Engineer: This site mixes aromatic side chains with charged ones and several loops. How does a small binder cover the oily parts without stranding the polar groups? The target is an animal peptidylprolyl isomerase: MGVEIETLTPGDGRTFPKKGQRVVVHYVGTLADGKVFDSSRSRGKPFKFKIGHQEVIRGWEEGVAQMSVGQRAKLICSPDYAYGSKGHPGVIPPNATLTFDVDPELC

The starting design is a 74-residue minibinder: ESVEEEVRRMFRRYVRGMREAEEVDENFIRFARFQLRILINYQEGNGASEETIERYKRAFLRVLREVLERFARQ

Co-folded model of the target and the binder:
Amino acid sequence: MGVEIETLTPGDGRTFPKKGQRVVVHYVGTLADGKVFDSSRSRGKPFKFKIGHQEVIRGWEEGVAQMSVGQRAKLICSPDYAYGSKGHPGVIPPNATLTFDVDPELC
Amino acid sequence: ESVEEEVRRMFRRYVRGMREAEEVDENFIRFARFQLRILINYQEGNGASEETIERYKRAFLRVLREVLERFARQ
Repeated sequence: MGVEIETLTPGDGRTFPKKGQRVVVHYVGTLADGKVFDSSRSRGKPFKFKIGHQEVIRGWEEGVAQMSVGQRAKLICSPDYAYGSKGHPGVIPPNATLTFDVDPELC
Repeated sequence: ESVEEEVRRMFRRYVRGMREAEEVDENFIRFARFQLRILINYQEGNGASEETIERYKRAFLRVLREVLERFARQ
């Protein structure tokens, strides 16, 4: 329950982002039916955030913290770690499990 | 489509979602912060002026405040 990490490309297994560190990623977010609801790749620019500063959903806070340098992974976020039973009208349906293909440029 | 058109489309989509919220909880706040960060990052990556970025940030936060105030009255 929570966030499941499915590795697509292994990382070094030893170098992880620290709290407060700026992380730069490309991502593609999909609903359970495969529909893309958001993508940094379609916008052509990577997404930047400081891990541990609650700038992203809980599934990302916990999932990206467990990704090592070089790792690309799918983060499979349960509703409680994403947008919950209410979702976000017009964007995320209720009780949605979200999958993010995350490809970071860790510093 | 131009960068400016994409920014406006992102902004409208995010604002619409906030205004249609049925409750305000931790996930709502995290989602709003996530969307604002996406909007800022996209503008910065495309060379938008600091003034333009602040204008969108201010508009976004104004809507968030309106939503929070609506739920505070309930």

Analyst: The start has no reliable placement on the target, so its residues have no contacts to report. All structures and outcomes here come from computation, not from experiment.

Engineer: The opening step is Y14L/F31W, in the binder's first and second helices. What happens?

Analyst: Predicted binding is about the same. Trading an aromatic for leucine while enlarging another ring leaves the binder unplaced, and the start remains the incumbent, the best design so far.

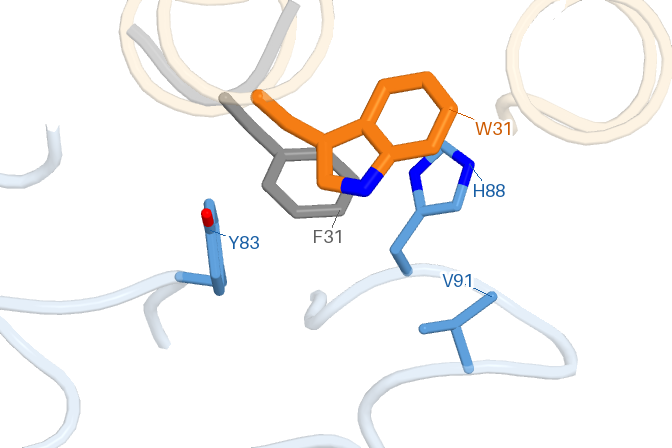
F31W near target Y83, H88 and V91, with the old side chain gray, the new one orange and target residues blue. Here and below, any dashes link polar atoms that lie close in one sampled model; the text goes by what most predictions agree on, which may be fewer bonds.

Engineer: What about G45L, adding a side chain in the second helix?

Analyst: The modelled interaction gets weaker. The added bulk may be hard to accommodate, but no dependable pose shows that.

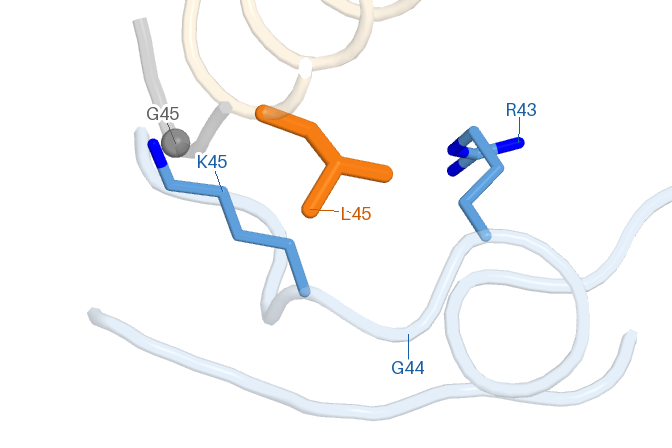
G45L with target R43, G44 and K45.

Engineer: And R37G, removing one from that helix?

Analyst: It is predicted to bind worse. Placement stays uncertain, though glycine's flexibility could loosen the helix.

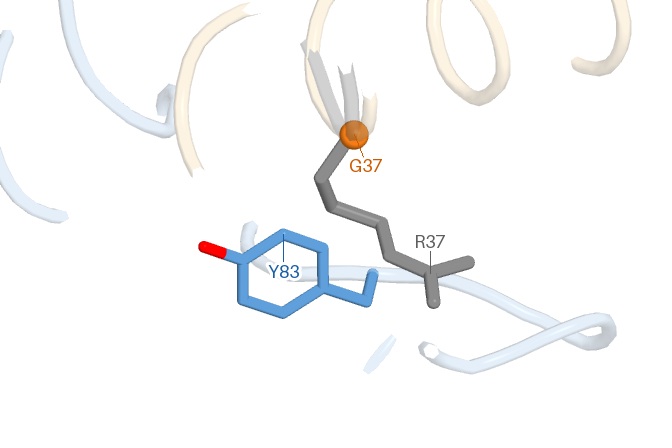
R37G with target Y83, the old binder laid onto the new pose.

Engineer: E23K/I38M reverses a loop charge and puts a more flexible hydrophobe in the second helix. How does that fare?

Analyst: The pair is predicted to bind more weakly. The binder is still unsettled, and neither change can be blamed individually.

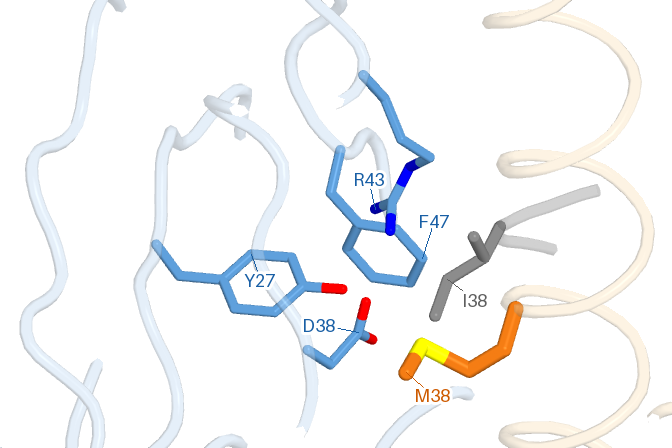
I38M with target Y27, D38, R43 and F47.

Engineer: What does F34P do, in the middle of the second helix?

Analyst: It weakens the modelled interaction. There are no trustworthy contacts, but proline lacks the backbone NH that a helix needs, a plausible cause.

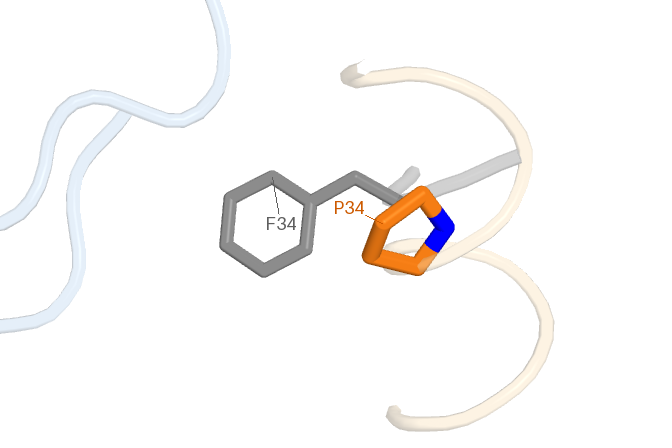
F34P, the old binder laid onto the new pose, with no target residue close enough to draw.

Engineer: R30E turns a positive charge negative on the same helix. What follows?

Analyst: Predicted binding gets worse. An acid may suit this position less well, though no firm pose identifies a partner.

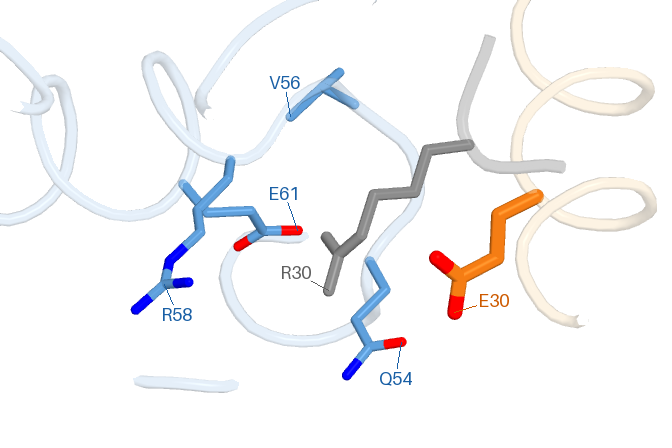
R30E with target Q54, V56, R58 and E61.

Engineer: How about Y14Q, a polar amide in place of the ring?

Analyst: The modelled interaction is essentially unchanged, and the binder still finds no definite seat.

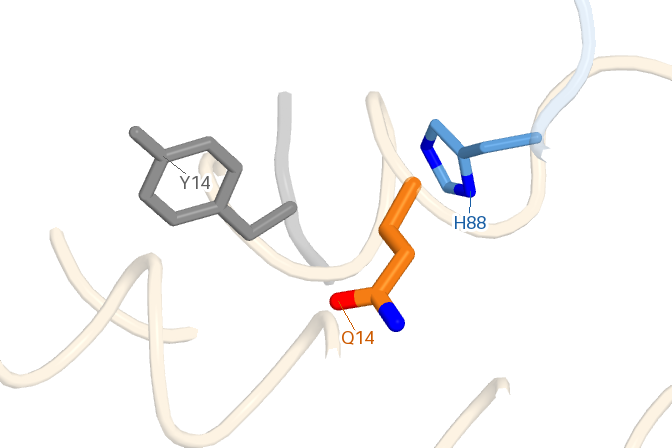
Y14Q with target H88, the old binder laid onto the new pose.

Engineer: And R16H, in the loop after the first helix?

Analyst: This shorter, mostly neutral side chain makes little difference to predicted binding or to the uncertain placement. The start is still the incumbent.

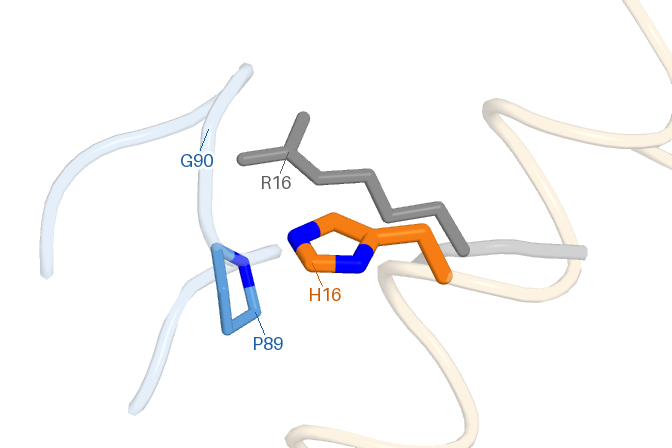
R16H with target P89 and G90.

Engineer: R37I/I38K swaps the order of charge and hydrophobe at two neighbouring positions in the second helix. What comes of it?

Analyst: It is predicted to bind better and becomes the incumbent, now with a definite pose. Binder I37 rests against target F47 and E55. Binder K38 forms a salt bridge with target D38 and lies along F47 and R43, despite the latter's like charge. The swap probably brings a hydrophobe to the ring and a cation to the acid, but neither change is tested alone.

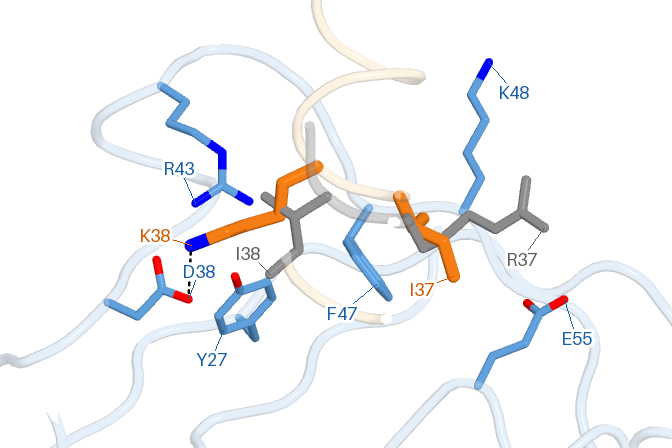
R37I/I38K with target Y27, D38, R43, F47, K48 and E55.

Engineer: Binder N27, early in the second helix, touches target Y83 in this pose. What does N27Y do?

Analyst: The modelled interaction gets stronger, and the change is kept. The tyrosine lies across target D80, A82, Y83 and G84 and hydrogen-bonds to the D80 backbone. Its longer reach likely covers surface that asparagine leaves open, while still offering a polar group.

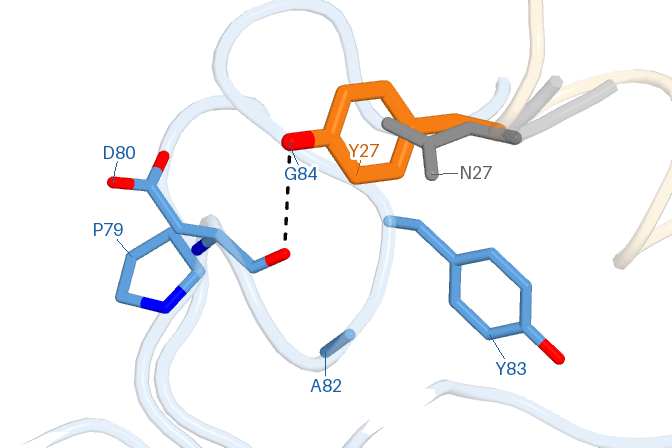
N27Y with target P79, D80, A82, Y83 and G84.

Engineer: Late in that helix, binder E44 forms a salt bridge with target R22. What if E44Q removes the charge?

Analyst: Predicted binding holds about level, so the incumbent keeps E44. Glutamine only grazes R22, suggesting the bridge adds little, perhaps because water competes for both charges.

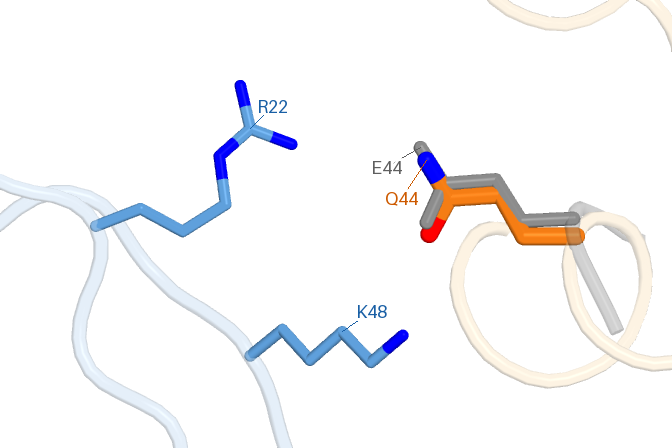
E44Q with target R22 and K48.

Engineer: Also on that helix, binder R33 hydrogen-bonds to the target's H53 backbone and leans on E55, forming a salt bridge. Binder N41 contacts target K48 and hydrogen-bonds to its backbone. How does R33V/N41L fare?

Analyst: It is predicted to bind far more weakly, and the definite pose is lost. Neither valine nor leucine can make those side-chain hydrogen bonds, so the helix probably loses polar anchors that set its position. Which loss matters more is unresolved.

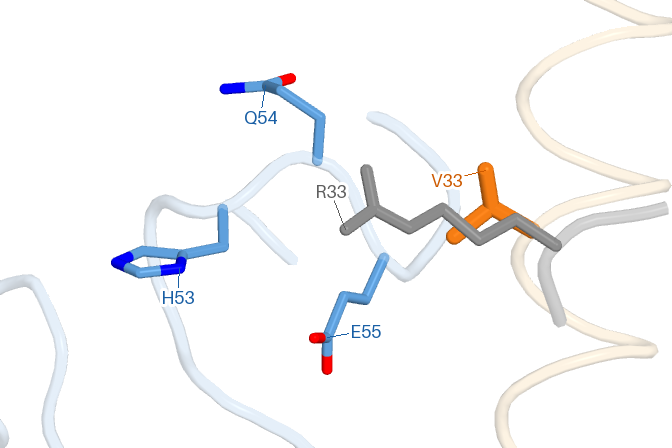
R33V with target H53, Q54 and E55, the variant laid onto the earlier design's pose.

Engineer: Binder F31 sits against target Y83, H88 and V91, while binder Q43, further along the helix, has no consistent partner. What about F31Y/Q43R?

Analyst: The pair strengthens the modelled interaction, and both changes carry forward. Binder Y31 keeps Y83 and H88 but loses V91, and binder R43 has no lasting target contact either. The contacts don't explain the gain, and neither change can take sole credit.

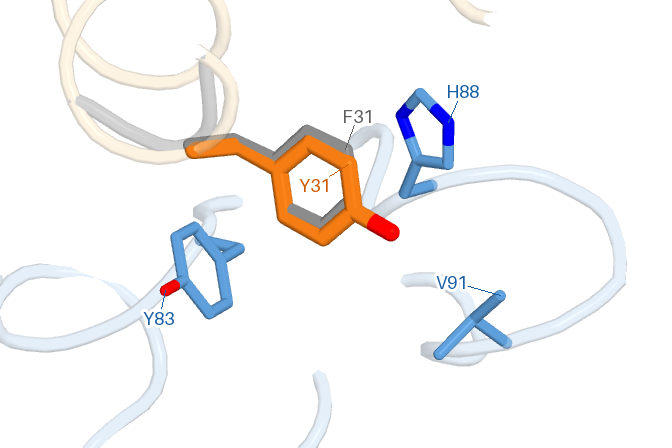
F31Y with target Y83, H88 and V91.

Engineer: Binder F34 nestles among target Y27, F47, V56 and W60. What happens with F34L?

Analyst: The design is predicted to bind worse, so F34 stays. Leucine retains only F47. It is hydrophobic too, but apparently too small to fill this largely aromatic pocket. Proline also lacks the aromatic ring, though its result comes from an unplaced binder.

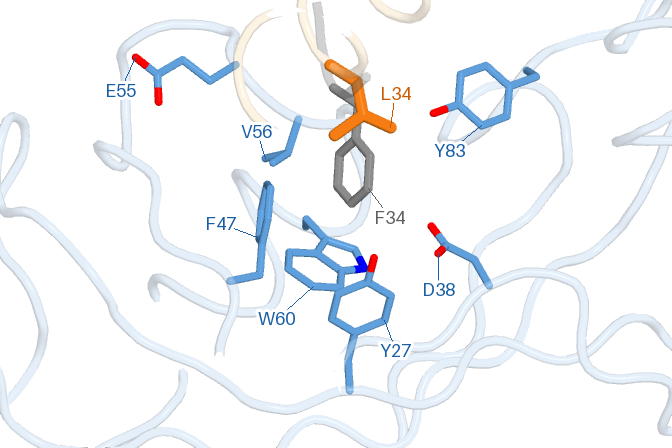
F34L with target Y27, D38, F47, E55, V56, W60 and Y83.

Engineer: In the first helix, binder Y14 now leans on target H88. What does Y14V give?

Analyst: A design predicted to bind more tightly, and a new incumbent. The V14 backbone hydrogen-bonds to H88, and binder M18 gains contact with target P89. A smaller side chain may let this region approach the target loop. Leucine, paired with F31W, and glutamine show no such gain, but both appear before the binder has a settled pose.

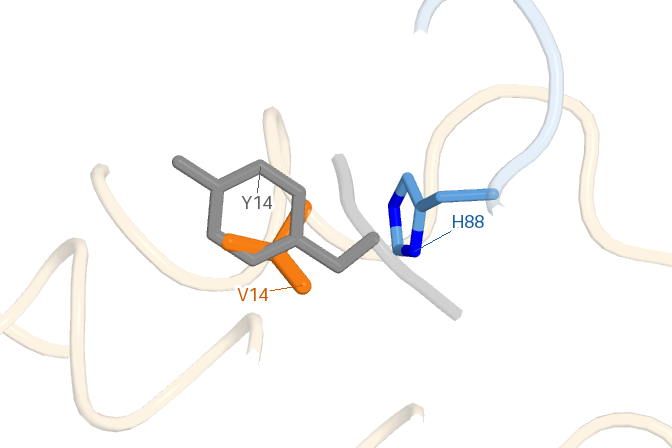
Y14V with target H88.

Engineer: Binder M18, in the connecting loop, now touches target P89. What about M18I?

Analyst: The modelled interaction gets stronger, and the change is retained. Isoleucine stays on P89, while binder E23 meets target K86 and binder Y31 regains target V91. The stiffer, branched side chain may help seat the loop and its neighbours.

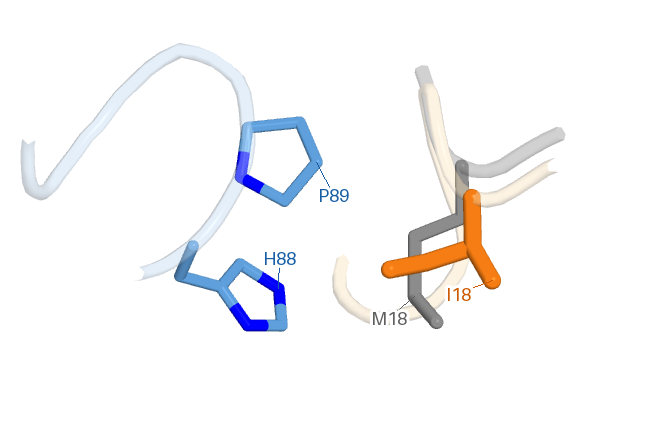
M18I with target H88 and P89.

Engineer: Which design comes out best overall?

Analyst: The one carrying Y14V/M18I/N27Y/F31Y/R37I/I38K/Q43R. It has a confident modelled interface and is predicted to bind far better than the start: ESVEEEVRRMFRRVVRGIREAEEVDEYFIRYARFQLIKLINYREGNGASEETIERYKRAFLRVLREVLERFARQ

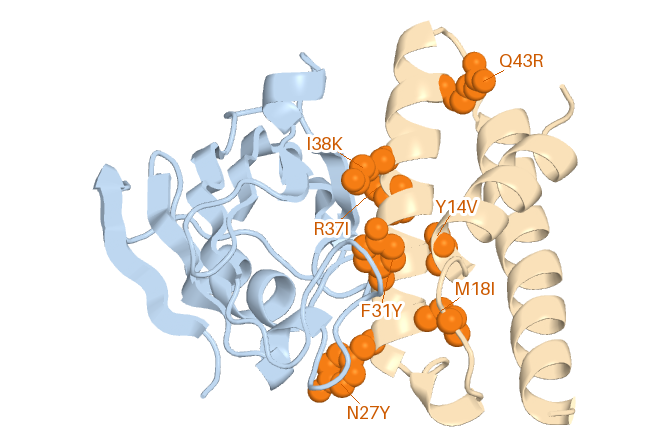
The whole final complex, target pale blue and binder pale orange, with side chains that differ from the start as orange spheres.

Engineer: So what does this target want from a binder?

Analyst: The predictions favor a helix with a hydrophobic centre and polar anchors. Binder position 34 suits an aromatic ring that reaches target Y27, F47, V56 and W60. Beside it, a hydrophobe at binder 37 and a cation at 38 are favored as a pair, meeting target F47 and D38. Tyrosine at binder 27 covers the target's D80 and its A82 to G84 stretch, and rings at binder 28 and 31 meet target H88. Compact hydrophobes at binder 14 and 18 suit the target's H88 and P89 loop.

Binder R30, R33 and N41 supply hydrogen bonds to the target backbone at V56, H53 and K48, whereas the charge at binder 44 looks dispensable. The predictions disfavor replacing R33 and N41 together with hydrophobes, or shrinking F34 to leucine. With less structural evidence, they also argue against proline at binder 34, glycine at 37, glutamate at 30 and leucine at 45.